# Substitutions in a nanobody against a Vibrio splendidus phage tail protein

Target, a phage tail protein from Vibrio splendidus: MAVITIAGEQLIARKQQAKQPLVIREFVLAYVPNLDPLIPPRRDQSLPTSGQIVFRSAPTRSACVNGNEVVYSLILDNTVGNFQFNWLGLVSEEGVLISANHMVVQS

Starting nanobody, numbered sequentially along its chain: DVQLQESGGGSVQAGGSLTLSCTASGLIVFLTDLGWYRQAPGKERELIATIFNPRNIFYKDSVQGRFIITRDNTGDNTKSTVTLQMNRLKPEDTAVYYCNTFDLLSLERTWGQGTRVTVSS

Computed backbone of the complex, before any changes:
Amino acid sequence: MAVITIAGEQLIARKQQAKQPLVIREFVLAYVPNLDPLIPPRRDQSLPTSGQIVFRSAPTRSACVNGNEVVYSLILDNTVGNFQFNWLGLVSEEGVLISANHMVVQS
Amino acid sequence: DVQLQESGGGSVQAGGSLTLSCTASGLIVFLTDLGWYRQAPGKERELIATIFNPRNIFYKDSVQGRFIITRDNTGDNTKSTVTLQMNRLKPEDTAVYYCNTFDLLSLERTWGQGTRVTVSS
């Protein structure tokens, strides 16, 4: 289950009004204990704790390589598949958490 | 639901130009990456170009400088048109071209039905 955060909506509105691009700086993968993927994230949430974050990567090749694996392929190119995650967030160049996604645990 | 309509394919002599167009609806426009893939007979589908916004454009090396992807988010925040201008076409560009959307929020991908492009020697 995925949501755009309140801060994300506000940033998008400002970018749209200023006719500026929304730039994704990084995506963050985390393992959040006892996460139910059928419950949507809170719209006012911030990043998980540093202990829960298992991977961060700049999207230098985001959305550009090999289909629906573009985000995952960029992550997998730079990591060994030896961790699990159930949470994904997008962070803007301003440091705003734009979106959060609760997922079934993945490797 | 995301809906895609593709147009603009056909046959052309080597060195010619074609423009592909794809209108997508049902989007979260500011969190959707748009692009074009192609598949030649007997080959895997390959990414050709994507555009998230004017600052985030990707081209496959073999089409860089010949193909131009553009995006128009006219209308409300649920619709966008992506265009691929293909110049100086080569026989190697012969393939079925697929419009594609990728929703960065849901991580869902939607494909067009495909548009055939044939480049003759």

Every structure and every effect on binding described here is computed, not measured.

1. What do F30Y, F52L and N56M do to the starting nanobody? F30 in CDR1 rests on target I12 and Q16; in CDR2, F52 lies against target I24 and N56 has no steady partner. Prediction: computed binding goes up sharply, and all three substitutions enter the baseline, the best design so far. Y30 keeps the old contacts and adds target L22, M56 settles on target V23 and I24, and L52 only grazes target L22 and I24. Fuller coverage of this nonpolar stretch probably helps, though no substitution can be credited alone.

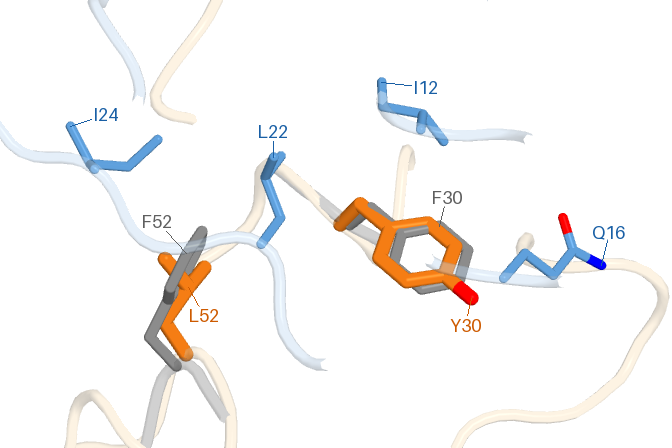
F30Y and F52L near target I12, Q16, L22 and I24, with old side chains gray, new ones orange and target residues blue. Throughout, dashed lines are the polar contacts of just the one model drawn; the description keeps to bonds found in a majority of the models.

2. How does this baseline respond to I28L, L52R and P54V? The old residues make only light contact: I28 with target I4, L52 with target L22 and I24, and P54 with target P21. Prediction: computed binding goes far down, and the baseline stays. No reliable pose emerges, so the cause is uncertain, but a charged arginine may sit poorly beside nonpolar side chains.

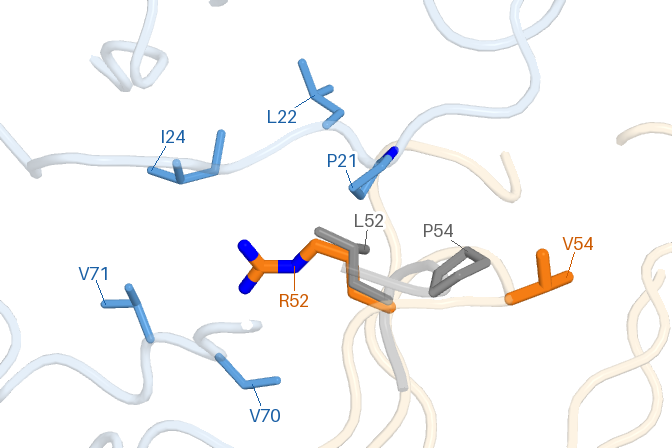
L52R and P54V, with target P21, L22, I24, V70 and V71.

3. What follows from L31F, F102L and L105G? Binder L31 touches target I4. In CDR3, F102 meets target N68 and Y72, while L105 covers target A2, V3 and I4 and makes a backbone hydrogen bond to target N101. Prediction: computed binding goes down steeply. The nanobody shifts, and F31 adds target L22, L90, I98 and S99, but L102 loses steady contact and G105 only skims the surface. Glycine has no side chain to bury, a loss that may outweigh the new ring's contacts.

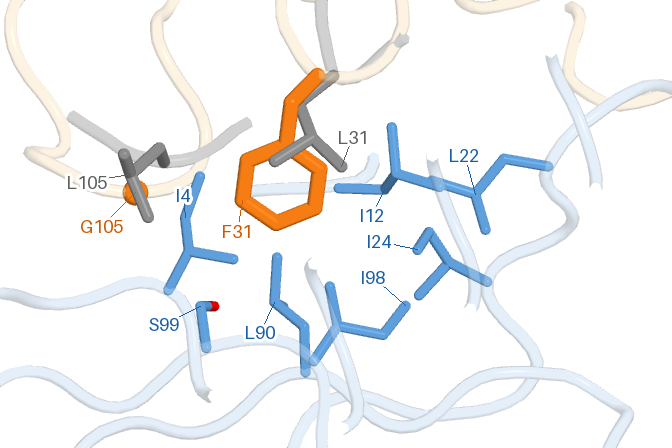
L31F and L105G, with target I4, L22, L90, I98 and S99.

4. Where do P54M, R55Y and R109W lead? Binder P54 brushes target P21, and R109 brushes target N68 and Y72. R55 lies along target P21 and V23 and forms a salt bridge with target E93. Prediction: computed binding goes down by a wide margin. W109 rests on target N68, but M54 has no steady partner, Y55 merely grazes target V23, and binder N53 stops packing against target P21. Losing the salt bridge is a plausible cost.

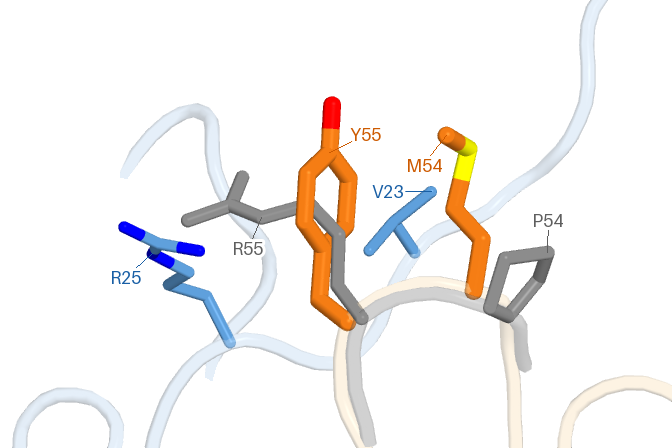
R55Y and P54M near target V23 and R25, with the old binder laid onto the new pose.

5. What happens with I28N, L34M and F58K? Binder I28 grazes target I4, L34 has no steady contact, and F58 in CDR2 leans on target N66. Prediction: computed binding goes up, and all three substitutions join the baseline. K58 now lies against target S62 and V65, while N28 and M34 leave the contacts as they were. Lysine's long carbon stem and charged tip may suit this partly polar patch, although the round does not isolate its effect.

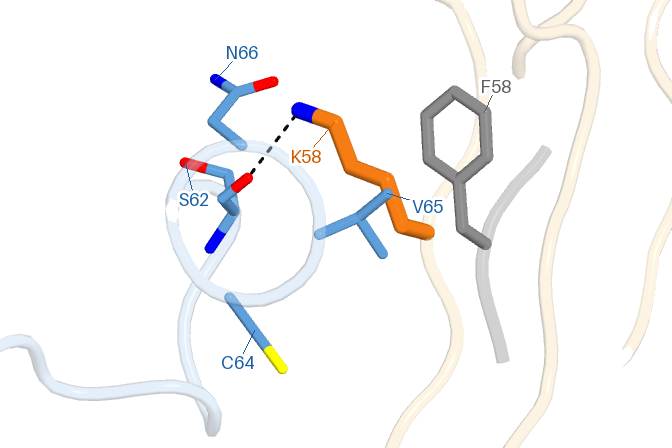
F58K, with target S62, C64, V65 and N66.

6. How do D33L, R55K and F102Y compare with the updated baseline? Binder D33 has no steady partner, R55 holds target P21, V23 and E93, and F102 rests on target Y72. Prediction: computed binding goes down sharply, leaving the baseline in place. The variant cannot be placed with confidence. Lysine keeps the positive charge, so arginine's broad, flat tip may matter, or the other substitutions may be responsible.

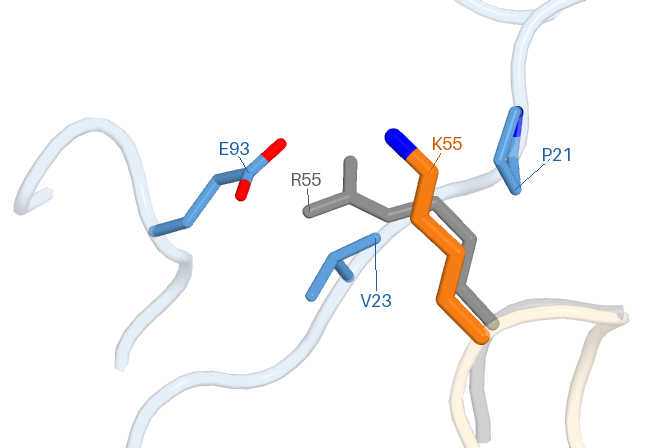
R55K near target P21, V23 and E93, with the variant laid onto the earlier design's pose.

7. What about D33T, F102L and R109K? Binder D33 lacks a steady contact, while F102 presses on target Y72 and R109 just reaches it. Prediction: computed binding goes down. T33 still has no partner, L102 moves to target N68 and V71, and K109 brushes target L76. Binder L104 gains target F27, but L105 loses its packing against target A2 and V3, which may be the costlier side of the trade.

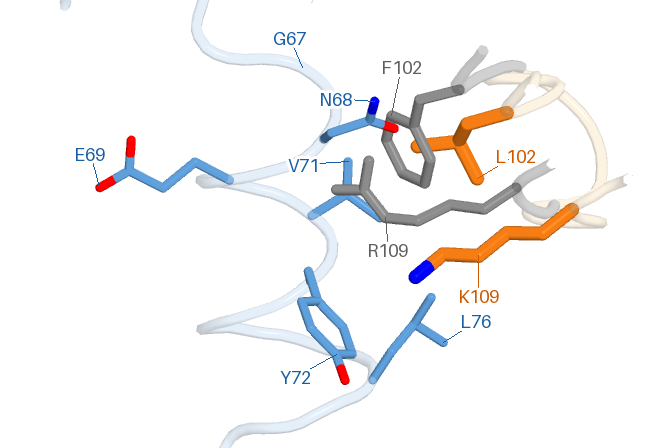
F102L and R109K, with target N68, V71, Y72 and L76.

8. Which way do Y30N, F102Y and R109Y move the design? Binder Y30 covers target I12, Q16 and L22; F102 meets target Y72, as does R109, faintly. Prediction: computed binding goes a long way down. In a shifted pose, N30 hardly reaches the tyrosine's partners, Y102 meets target L74, Y109 has no steady contact, and binder L105 comes off target V3. Asparagine is probably too small to replace the ring.

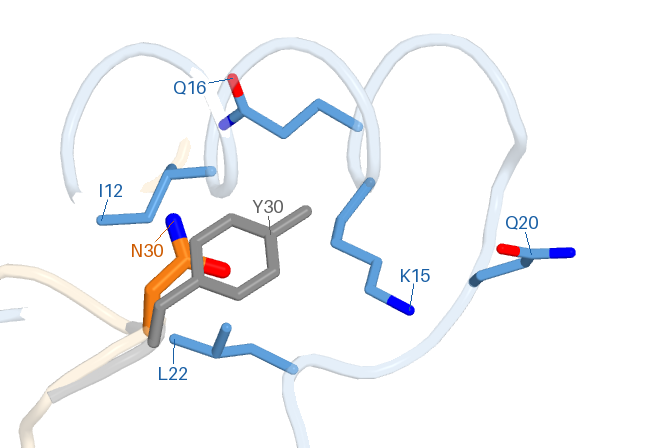
Y30N, with target I12, K15, Q16, Q20 and L22.

9. What comes of Y30L, T50D and R55W? Binder Y30 sits on target I12, Q16 and L22, T50 has no steady partner, and R55 engages target P21, V23 and E93. Prediction: computed binding goes down heavily. There is no dependable pose to inspect, but leucine lacks tyrosine's reach and tryptophan cannot form a salt bridge, so either could contribute.

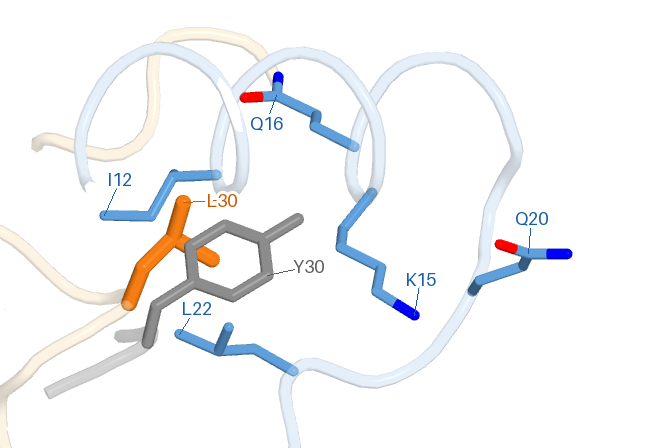
Y30L, with target I12, K15, Q16, Q20 and L22.

10. How do L52Y, R55D and L105Q fare? Binder L52 skims target L22 and I24, R55 pairs with target E93, and L105 covers target A2, V3 and I4. Prediction: this round sends computed binding far down, and the pose is unresolved. In the baseline arrangement, aspartate would likely repel target E93, and glutamine would put a polar group against a nonpolar strand.

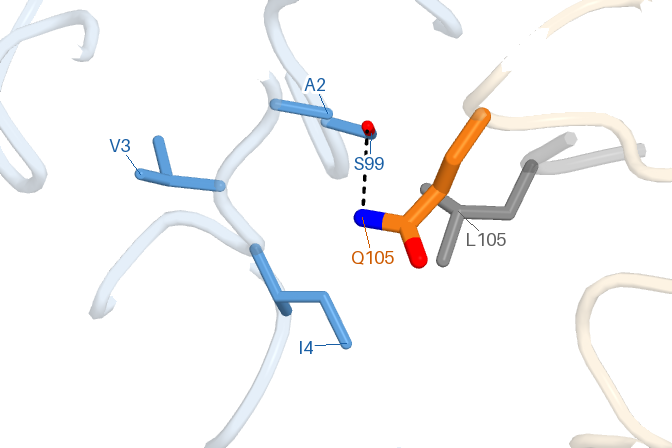
L105Q, with target A2, V3, I4 and S99.

11. What is the effect of T50S, N53F and L105I? Binder T50 has no steady contact, N53 touches target P21 and hydrogen-bonds to the backbone of target L22, and L105 lies on target A2, V3 and I4. Prediction: computed binding goes down greatly. The pose moves, with S50 still unengaged. I105 trades target V3 for S99 and keeps its backbone bond to target N101. F53 retains target P21 without the hydrogen bond, binder R55 comes off target P21 and V23, and M56 also loses that valine. This suggests that N53 helps position CDR2.

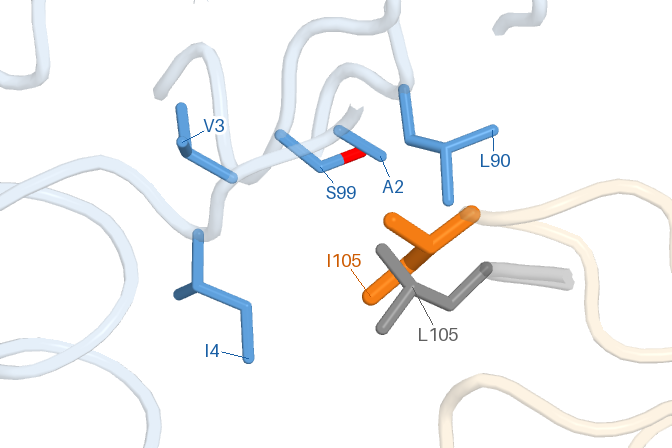
L105I, with target A2, V3, I4, L90 and S99.

12. What do Y30I, R55G and M56S bring? Binder Y30 contacts target I12, Q16 and L22, R55 contacts target P21, V23 and E93, and M56 covers target V23 and I24. Prediction: computed binding goes down steeply, with no trustworthy pose. Each new side chain is shorter, so much of the packing along the target loop from P21 to I24 is probably lost.

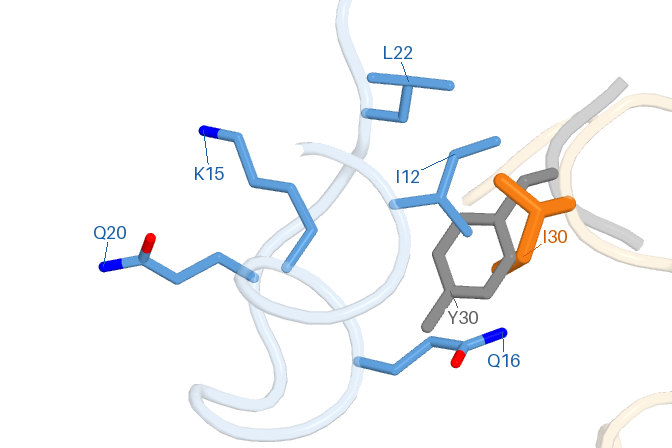
Y30I, with target I12, K15, Q16, Q20 and L22.

13. How does the baseline take N28I, K58M and R109K? Binder N28 grazes target I4, K58 rests on target S62 and V65, and R109 brushes target Y72. Prediction: computed binding goes down. The nanobody shifts, leaving I28 and M58 without steady partners and K109 just touching target D77. Binder F102 gains target L76 and L104 gains target F27, while L105 loses target V3. The baseline's K58 may help hold the earlier pose.

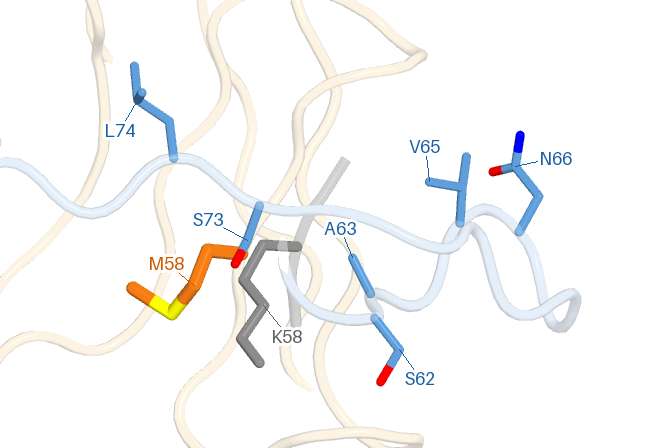
K58M, with target S62, V65, N66, S73 and L74.

14. And if N28I and K58M come with D33M instead? Again binder N28 starts lightly on target I4 and K58 on target S62 and V65, while D33 has no steady contact. Prediction: here too, computed binding goes down. In an altered pose, I28 has no partner, M33 meets target Y72, and M58 meets target E69 and Y72. Binder F102 gains target I75, L104 gains target F27, and R109 forms a salt bridge with target D77. These added contacts do not explain the decline, though the shared substitutions point tentatively to binder position 28 or 58.

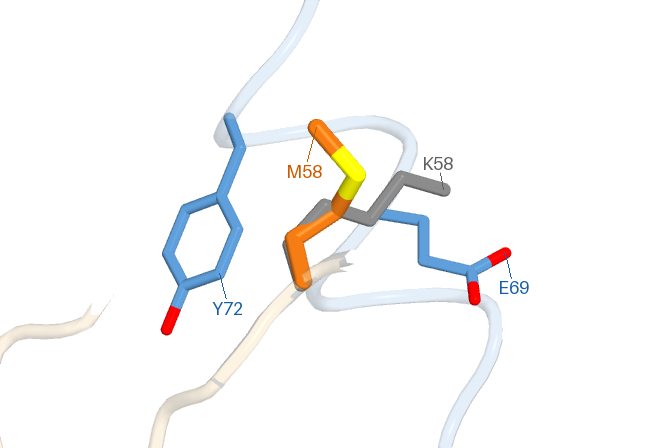
K58M near target E69 and Y72, with the old binder laid onto the new pose.

15. What results from Y30R, L52S and F102Y? Binder Y30 lies against target I12, Q16 and L22, L52 grazes target L22 and I24, and F102 touches target Y72. Prediction: computed binding goes down by a large amount. The placement is too uncertain to read, but exchanging a ring for a charge beside target I12 and L22 is a likely liability.

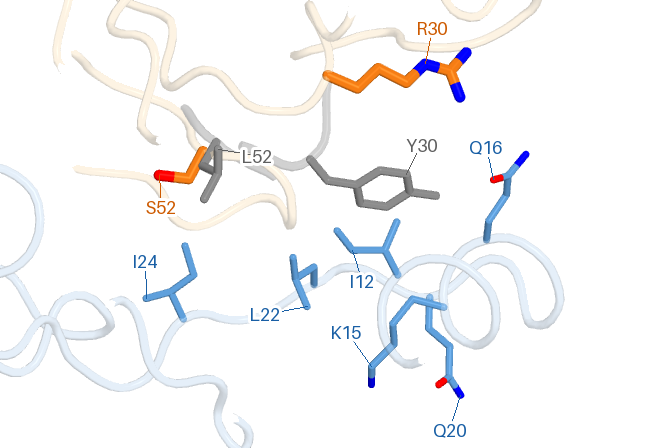
Y30R and L52S near target I12, Q16, L22 and I24, with the variant laid onto the earlier design's pose.

16. Where do N53D, L104R and L105F take the design? Binder N53 touches target P21 and bonds to the backbone of target L22, L104 sits on target L90, and L105 covers target A2, V3 and I4. Prediction: computed binding goes far down, and no convincing pose appears. Possible causes are that aspartate lacks asparagine's hydrogen-bond donor, arginine brings charge to a nonpolar contact, and phenylalanine differs in shape from leucine.

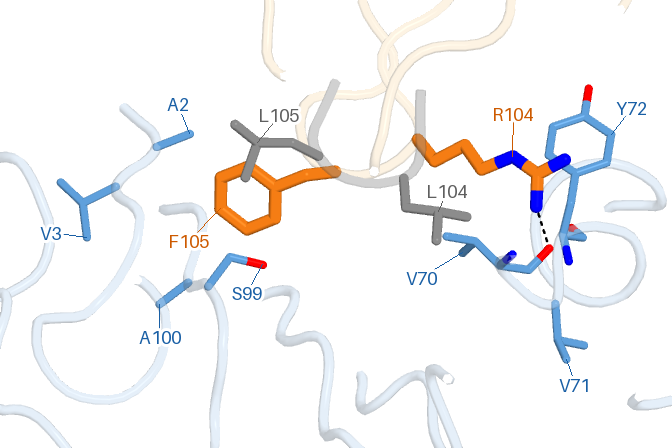
L105F and L104R, with target A2, V3, V71, Y72 and S99.

17. What changes with Y30N, L105H and R109Q? Binder Y30 covers target I12, Q16 and L22, L105 rests on target A2, V3 and I4 and bonds to target N101, and R109 skims target Y72. Prediction: computed binding goes down sharply. As the pose shifts, N30 keeps only faint contacts and Q109 has no steady one. H105 touches target A2, V3, I4 and S99 but lacks the backbone bond. Binder L104 gains target F27 and L107 gains target V71, apparently too little to offset the losses.

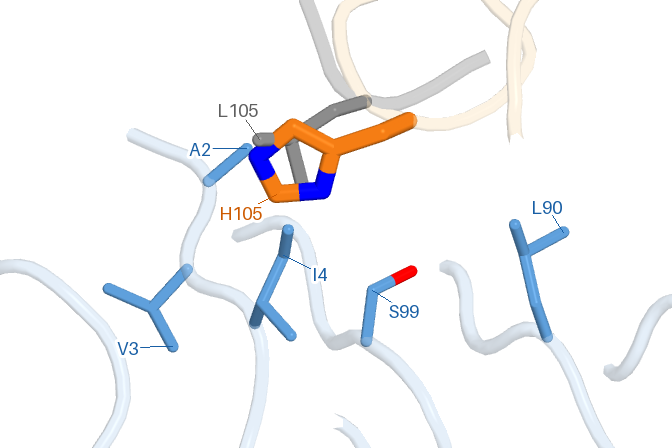
L105H, with target A2, V3, I4, L90 and S99.

18. How do L52P, R55Q and L107Y play out? Binder L52 brushes target L22 and I24, R55 engages target P21, V23 and E93, and L107 in CDR3 nestles against target I75 and L88. Prediction: computed binding goes down a great deal. Without a reliable pose the reasons are conjecture: proline could distort CDR2, glutamine removes the charge, and tyrosine may crowd the leucine's site.

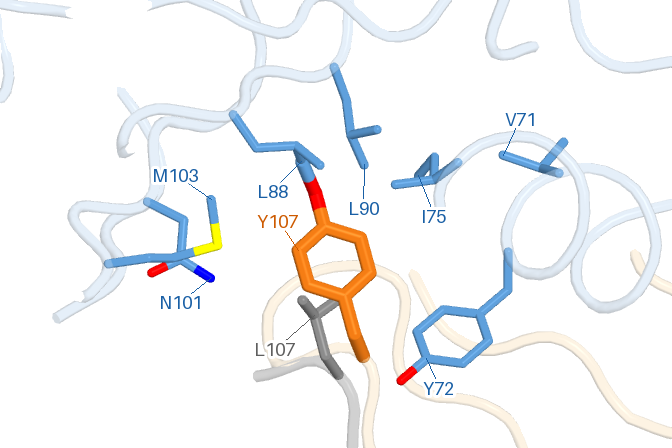
L107Y, with target V71, Y72, I75, L88 and L90.

The best design overall comes from round 5 and carries I28N, F30Y, L34M, F52L, N56M and F58K. Its computed binding is far above that of the start, and its interface is predicted with moderate confidence.

Final nanobody: DVQLQESGGGSVQAGGSLTLSCTASGLNVYLTDMGWYRQAPGKERELIATILNPRMIKYKDSVQGRFIITRDNTGDNTKSTVTLQMNRLKPEDTAVYYCNTFDLLSLERTWGQGTRVTVSS

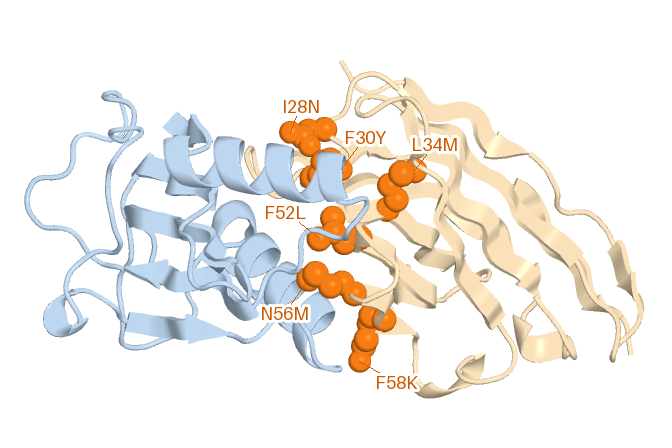
The whole final complex, with the target pale blue, the binder pale orange and side chains that differ from the start as orange spheres.

What does this target want from a binder? Because substitutions always come in groups here, preferences at single positions are inferences. In CDR1, the predictions favor an aromatic ring at position 30, with tyrosine spanning target I12, Q16 and L22. Nearby, binder L31 rests on target I4, and framework N77 hydrogen-bonds to target Q16.

In CDR2, they favor polar anchors alongside flexible packing: N53 for the hydrogen bond to the backbone of target L22, R55 for target P21, V23 and the charge of E93, M56 over target V23 and I24, and K58 beside target S62 and V65. In CDR3, they favor nonpolar side chains: F102 on target Y72, L104 on target L90, L107 on target I75 and L88, and L105 across target A2, V3 and I4 with its backbone bonded to target N101.

The predictions argue against removing the ring at binder position 30 or replacing N53, R55 or L105, since every round that does so sends computed binding far down, even when the replacement is chemically similar. They also disfavor trading this pose for fresh contacts elsewhere, as every variant that shifts the nanobody has lower computed binding than its baseline.